# A helical minibinder against a gammaproteobacterial HEPN protein

The target was a HEPN domain-containing protein from Gammaproteobacteria, possibly a single domain of it: MAVDGQQFLDFAKKIFLSGDEISCRNCISRAYYAMYHEARDTLTAVPNFQQSPHDGLIKYLRGNASRGDEPFEKGKLRALAALLEQQKGKRHKADYYLGENIDAGAAEEAILFAEKLFKICKEMRSARLK

The starting design was a minibinder of 89 residues: DLERRGARLSYRELRELIIRMVEAGFRDKRDARRMARMLARIGSQRALERFHEELLAYKSRGRISTRSMLAIARLARLYARMAEERARQ

Structure prediction before any mutation:
């Protein structure tokens, strides 16, 4: 049985409820990976990235995807890139910057940005089926 | 900061704030009343966990927005801590 980005997001919401700092850090991390997988699964022609697949996806969204390699509105593709880039940085801090104070507000923000990305992806899939 | 603002409230003031947020956040008045009744019974970590689980279930069924669900969950955790402090006094 396989998993998908929605399951990562559902798990992030569950972790969020504990409220302690380690849970908030894990919530941010899982919400980011939910966003990454949802975006990647929605796109149709993602290249094979040998190095730095997260940066590669963001560059693709801003580059060739927006210039015609994907059948989606440019504005939506660029919105995905912006959301991913922002939360990639937040995930990096949550995973590696152990001396920083990371709280429930940051975790809440991560979930809300993931929800926004999921909504954009749903709109993209719906528009394609028309 | 939501928790900082909530922490300045009395136990009763915090309960009333959460009730108002539940009433504003739920799309269905019956769901809001049910959650308000569950809030009134929070006196332990186990009761908080049940409240949180129901809140998440309502979100997954589309009965409350993610923003409302997260905010209510944060304040209910604070409320449960106050309830535990009162019980030790």
């Amino acid at each position: 049985m396989a998993v998908d980005g929605q399951q990562f997001l559902d798990f992030a919401k569950k972790i969020f409820l504990s409220g302690d700092e380690i849970s908030c850090r894990n919530c941010i991390s899982r919400a980011y990976y939910a966003m990454y997988h949802e975006a990647r699964d929605t796109l149709t022609a993602v290249p094979n990235f040998q190095q730095s697949p997260h940066d590669g996806l963001i560059k693709y969204l801003r580059g060739n995807a927006s210039r015609g390699d994907e059948p989606f509105e440019k504005g939506k593709l660029r919105a995905l890139a912006a959301l991913l880039e922002q939360q990639k940085g937040k995930r990096h801090k949550a995973d590696y910057y152990l001396g920083e104070n990371i709280d429930a507000g940051a975790a809440e923000e991560a979930i809300l940005f993931a929800e926004k990305l999921f909504k954009i992806c749903k709109e993209m899939r719906s528009a394609r089926l028309k | 900061d939501l928790e900082r603002r909530g922490a300045r409230l009395s136990y009763r003031e915090l309960r009333e704030l959460i009730i108002r947020m539940v009433e504003a956040g739920f799309r269905d008045k019956r769901d809001a009343r049910r959650m308000a009744r569950m809030l009134a019974r929070i006196g332990s970590q186990r009761a908080l966990e049940r409240f949180h689980e129901e809140l998440l279930a309502y979100k997954s069924r589309g009965r409350i927005s993610t923003r409302s669900m997260l905010a209510i969950a944060r304040l209910a955790r604070l409320y449960a801590r106050m309830a535990e402090e009162r019980a030790r006094q």

The site drew on two stretches of the target. One comprised the helical residues K13, K14, F16, L17 and S18, followed by G19 in a loop. The other comprised the loop residue D103 and the helical residues A104, G105, E108, I111, L112 and E115. Together they offered hydrophobic side chains alongside charges of both signs.

All structures and outcomes were computed by modelling and comparing complexes, and none was measured. Each round introduced mutations into the reference, meaning the best binder so far, and was judged against it.

## Helix 5 and its surroundings

Round 1 made R77K in helix 5 of the binder. The starting design had no reliable placement on the target, so R77 had no contacts that could be assigned. The mutation was predicted to weaken binding, and the starting design remained the reference. The variant could not be placed reliably either. Lysine keeps the positive charge of arginine with less reach and fewer hydrogen-bond donors, but no particular contact could explain the result.

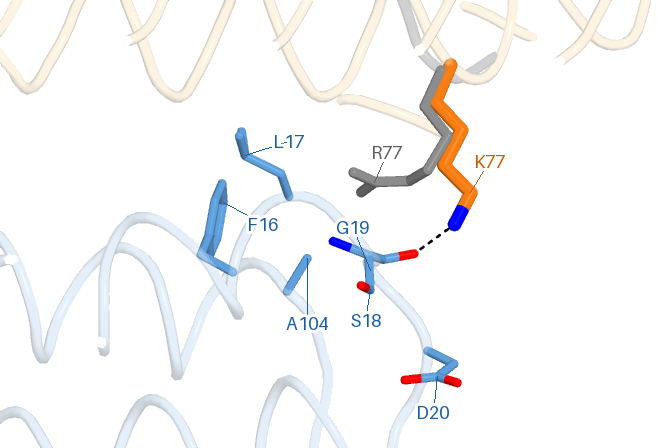
R77K near target residues F16, L17, G19 and A104, with the old side chain in gray, the new one in orange and the target's residues in blue. Each close-up shows one of several predicted models, with close polar atoms joined by dashes; some don't hold up in repeat predictions, and the text doesn't count them.

Round 2 combined M38A in helix 3 with A71M in helix 5. Neither original residue had known partners, since the reference still lacked a settled position. Computed binding went up, and M38A/A71M became the reference. The binder now had a defined place on the target, where M71 grazed the target's E108 and A38 made no consistent contact. Such sparse contacts did little to explain the gain. The pair may have helped helix 5 present its binding face, but neither mutation could be credited separately.

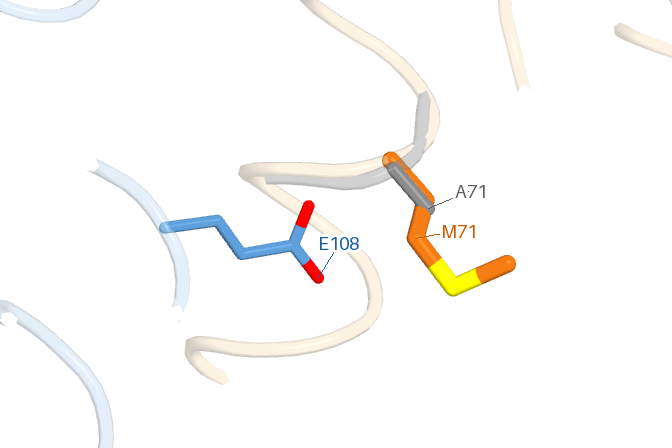
A71M, one of the round's two mutations, beside the target's E108.

Round 3 tested L70Y. In the reference, this helix 5 leucine packed against the target's F16, I111, L112 and E108, spanning both stretches of the site. The variant ranked far lower and was set aside. With tyrosine present, the binder no longer had a dependable position on the target. A likely reason was shape: the mostly hydrophobic surface accommodated a branched aliphatic side chain, whereas a larger, rigid ring may have held the two proteins apart.

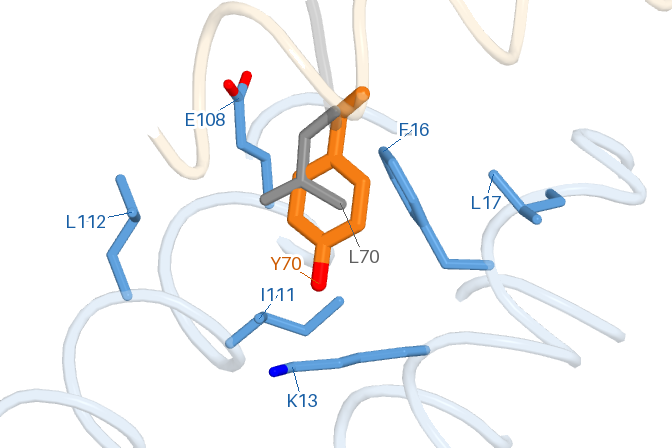
L70Y among the target's F16, E108, I111 and L112, with K13 and L17 also drawn.

Round 4 introduced M82A, farther along helix 5, where methionine had no regular partner on the target. The mutation was predicted to improve binding and was carried forward, giving the reference M38A/A71M/M82A. A82 was just as detached from the target, so the contacts offered no explanation. Alanine favors helix formation, and an indirect effect on the binder's own structure was possible.

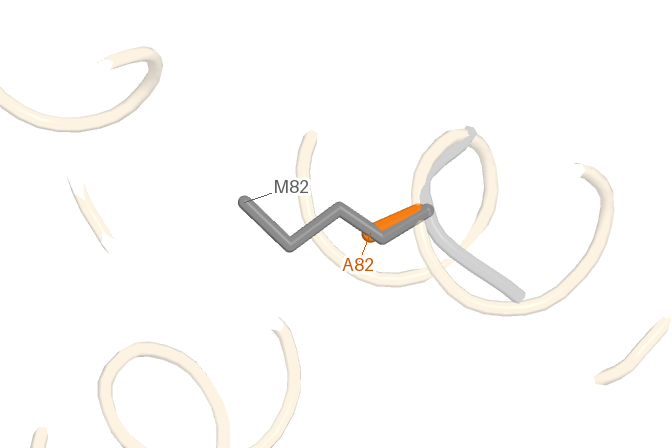
M82A, with no target residue close enough to be drawn.

In round 5, A73Y replaced a small helix 5 residue that lightly touched the target's F16 and L17. Computed binding fell sharply, and alanine was retained. The variant had no well-defined binding arrangement. Light contact can suggest either an unfilled space or a close approach with little room to spare. This result suggested the latter, with the tyrosine ring probably crowding the target or the neighboring binder residues.

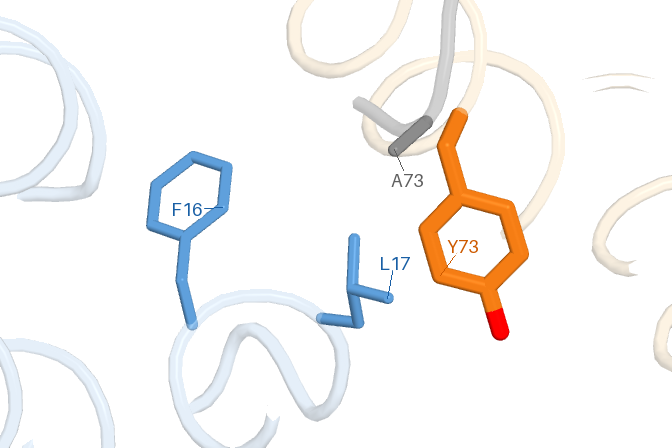
A73Y next to the target's F16 and L17.

Round 6 returned to position 77 with R77S. In the current reference, the arginine formed a hydrogen bond to the backbone of the target's L17 and packed against its G19. The substitution was predicted to diminish binding greatly and was discarded. No reliable placement remained. Arginine can donate hydrogen bonds to the backbone carbonyls exposed at the end of a helix, and L17 lay near such an end. Serine also donates hydrogen bonds, but was probably much too short to do so here.

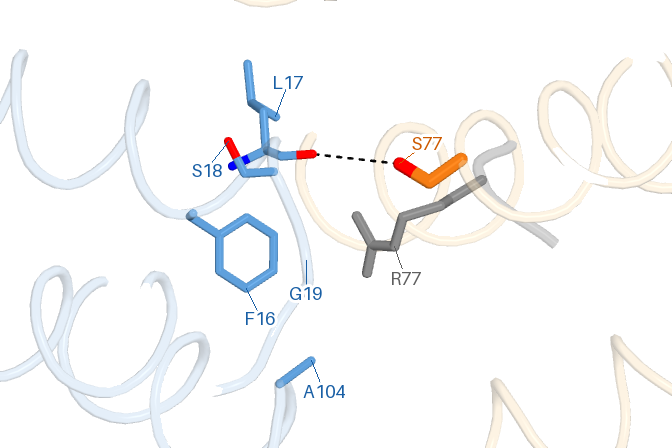
R77S facing the target's F16, L17, S18 and G19, with A104 also shown.

Round 7 tried R77E, reversing the charge of the same arginine that reached the target's L17 backbone and G19. This variant ranked far below the reference, which stayed unchanged. Its position on the target was again uncertain. Glutamate is longer than serine, but its charged carboxylate cannot donate a hydrogen bond. It would also be expected to sit poorly near the partial negative charge at a helix's C-terminal end.

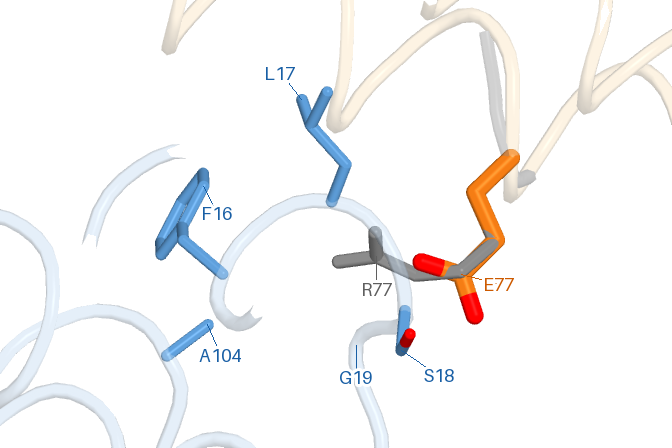
R77E alongside the target segment from F16 to G19 and the target's A104.

## Helices 1 and 4 at the edges of the site

Round 8 moved to helix 1 with E3Y. The original glutamate only brushed the target's A104. Computed binding was essentially unchanged, and the mutation was not adopted. Y3 formed no persistent contact with the target. Exchanging an acid for an aromatic residue with so little effect suggested that this position contributed little to the interface.

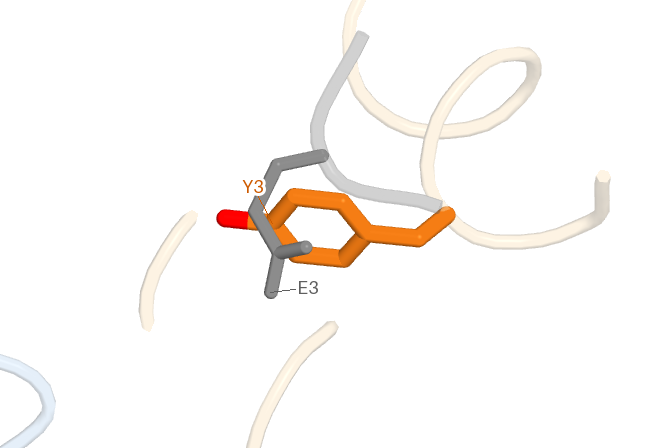
E3Y, with the old binder laid onto the new pose and no target residue near enough to be drawn.

Round 9 made K59M in helix 4, where the binder's lysine lay close to another positive charge, the target's K13. The mutation was predicted to strengthen binding greatly, and the reference became M38A/A71M/M82A/K59M. M59 packed against the target's K13. Methionine resembles lysine in being long and unbranched, but carries no charge. It therefore probably removed a repulsion while supplying a nonpolar surface for the hydrocarbon portion of K13. A charged target residue can be a packing partner as well as an electrostatic one.

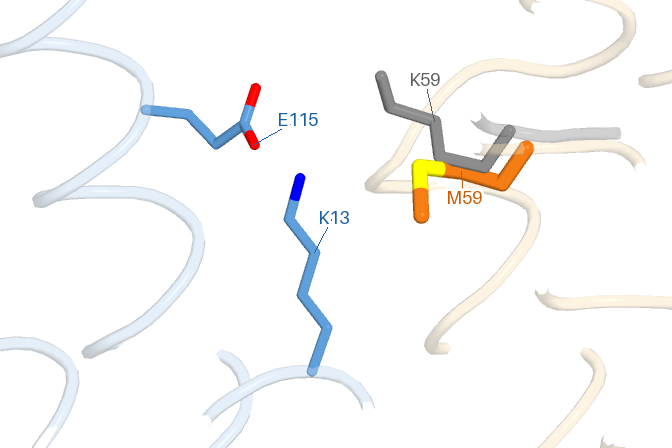
K59M with the target's K13 and E115.

## Helix 5 between positions 69 and 77

Round 10 paired two mutations as R74H/R77D. The binder's R74 packed against the target's F16 and A104 and formed a salt bridge with E108, while R77 still bonded to the target's L17 backbone and rested on G19. Together the mutations were predicted to impair binding severely, and both arginines were kept. The variant could not be positioned with confidence. Histidine is shorter than arginine and usually neutral, making it a doubtful partner for E108, and aspartate lacks the reach and donors of R77. The loss could not be divided between them, especially as other changes at position 77 had been damaging alone.

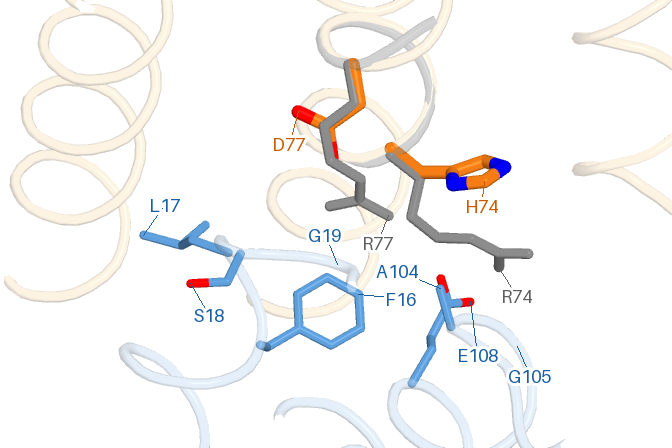
R74H/R77D near the target's F16, L17, G19, A104 and E108, with the variant laid onto the earlier design's pose.

Round 11 repeated R77S, now in a binder carrying M59, again replacing the arginine that engaged the target's L17 backbone and G19. Computed binding went down, although less steeply than in round 6, and the reference stood. This time the binder kept a defined position, with S77 just touching the target's L17 and the hydrogen bond gone. The more favorable contact at position 59 may have cushioned the loss. The size of a mutation's effect evidently depended on the rest of the design.

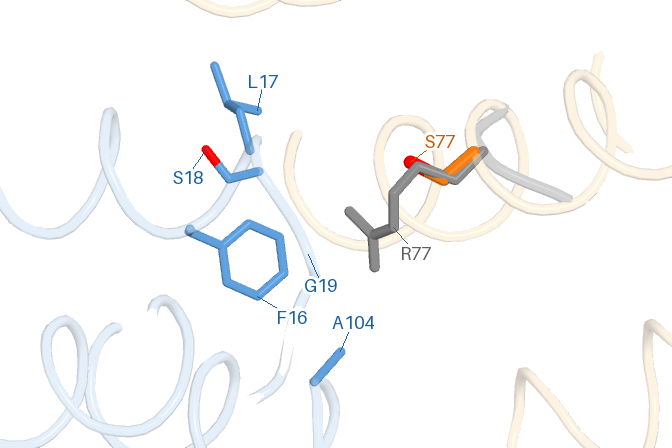
R77S in the binder carrying M59, shown with the target's F16, L17, S18, G19 and A104.

Round 12 examined L70F at the leucine that lay against the target's F16, E108, I111 and L112. A large drop in binding was predicted, so leucine stayed. As with tyrosine, no trustworthy arrangement of the complex emerged. Phenylalanine lacks the hydroxyl of tyrosine, which argued against polarity as the sole problem in round 3. The bulk and flat shape of the ring offered an explanation that fitted both variants.

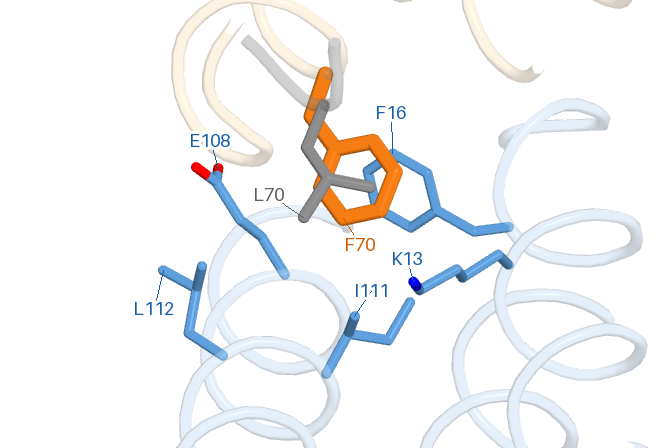
L70F surrounded by the target's K13, F16, E108, I111 and L112.

Round 13 used L70F/M71A, replacing that same packed leucine and restoring the original alanine next door, where M71 had skimmed the target's E108. The double mutant ranked much lower than the reference and was dropped. It too had no settled place on the target. Shrinking the neighbor thus did not compensate for the ring. Because L70F alone had already caused a large loss, the round revealed little about M71 itself.

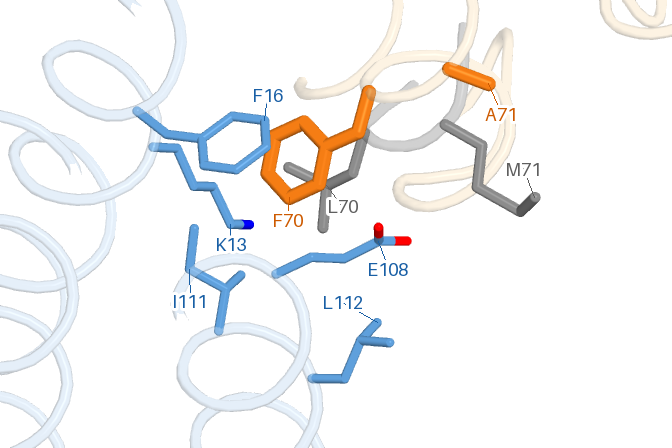
L70F/M71A with target residues K13, F16, E108, I111 and L112.

In round 14, R77A cut back the side chain that hydrogen-bonded to the target's L17 backbone and packed on G19. Binding was predicted to weaken substantially, leaving the reference as it was. A77 made no sustained contact with the target. Alanine suits a helix and introduces neither bulk nor charge, so the loss most likely reflected the missing arginine interactions.

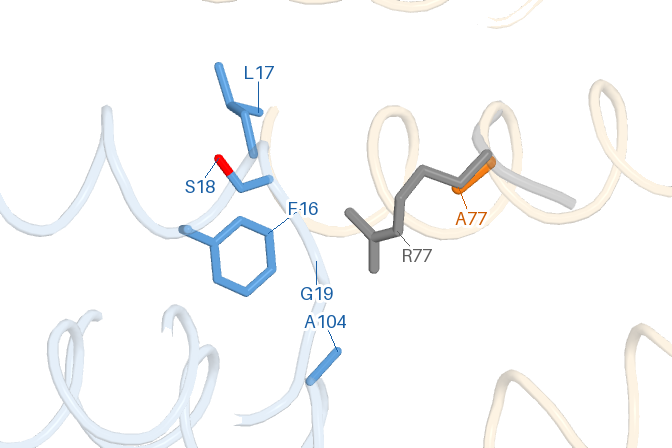
R77A opposite the target's F16, L17, S18, G19 and A104.

Round 15 tested R77L, offering a sizable nonpolar group in place of the arginine's contacts with the target's L17 and G19. The variant ranked lower and was not kept. L77 lightly touched the target's L17, S18 and G19. The binder's R74 also changed partners, gaining a hydrogen bond to the target's G19 backbone and losing its salt bridge with E108. Residual contact and this rearrangement may have made leucine less costly than alanine, but they apparently did not match the original roles of the two arginines.

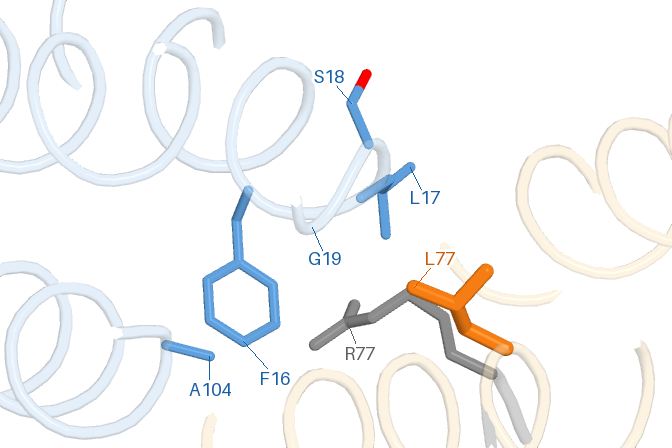
R77L beside the target's L17, S18 and G19, with F16 and A104 also drawn.

Round 16 made M69I, at a helix 5 methionine that had only glancing contact with the target's L17. The mutation was predicted to diminish binding sharply and was rejected. I69 had no steady partner on the target. The loss of so light a contact hardly accounted for the size of the effect. Isoleucine branches close to the backbone and is less flexible than methionine, so it may have disturbed helix 5 or its packing within the binder.

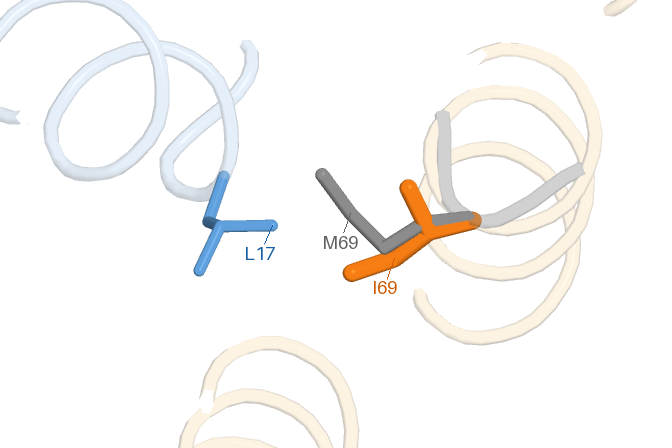
M69I near the target's L17.

## The assembled interface

The best design overall was the reference from round 9, carrying M38A/K59M/A71M/M82A: DLERRGARLSYRELRELIIRMVEAGFRDKRDARRMARALARIGSQRALERFHEELLAYMSRGRISTRSMLMIARLARLYARAAEERARQ

It ranked far higher than the starting design, and its interface was predicted with confidence. Of its mutated residues, only M59 packed firmly against the target. Most of the contact came from side chains present from the start.

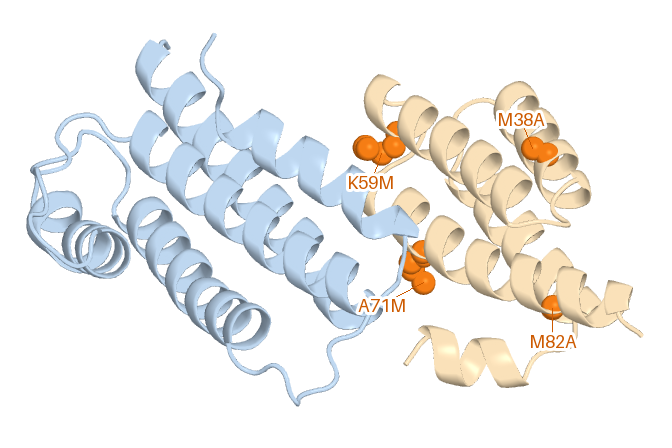
The whole final complex, with the target in pale blue, the binder in pale orange and the side chains that differ from the start as orange spheres.

The predictions favored an interface carried by binder helices 4 and 5. On helix 5, they favored leucine at position 70 against the target's F16, E108, I111 and L112, and arginine at position 77 to reach the target's L17 backbone and G19. On helix 4, they favored an uncharged, flexible methionine at position 59 against the target's K13.

Other binder residues completed the modelled interface without being tested individually. R74 packed on the target's F16 and A104 and paired with its E108. H52 packed on the target's L17 and bonded to its backbone, while L56 lay against the target's K14 and L17. T66 hydrogen-bonded to the target's E115, and R67 packed on its L112.

The predictions disfavored aromatic rings at binder position 70, tyrosine in place of the small A73, isoleucine in place of M69, and every replacement tried for R77. They favored a binder that met the target's hydrophobic patch with a closely fitting aliphatic side chain, reached its exposed backbone with a long hydrogen-bond donor, and kept positive charge away from its K13.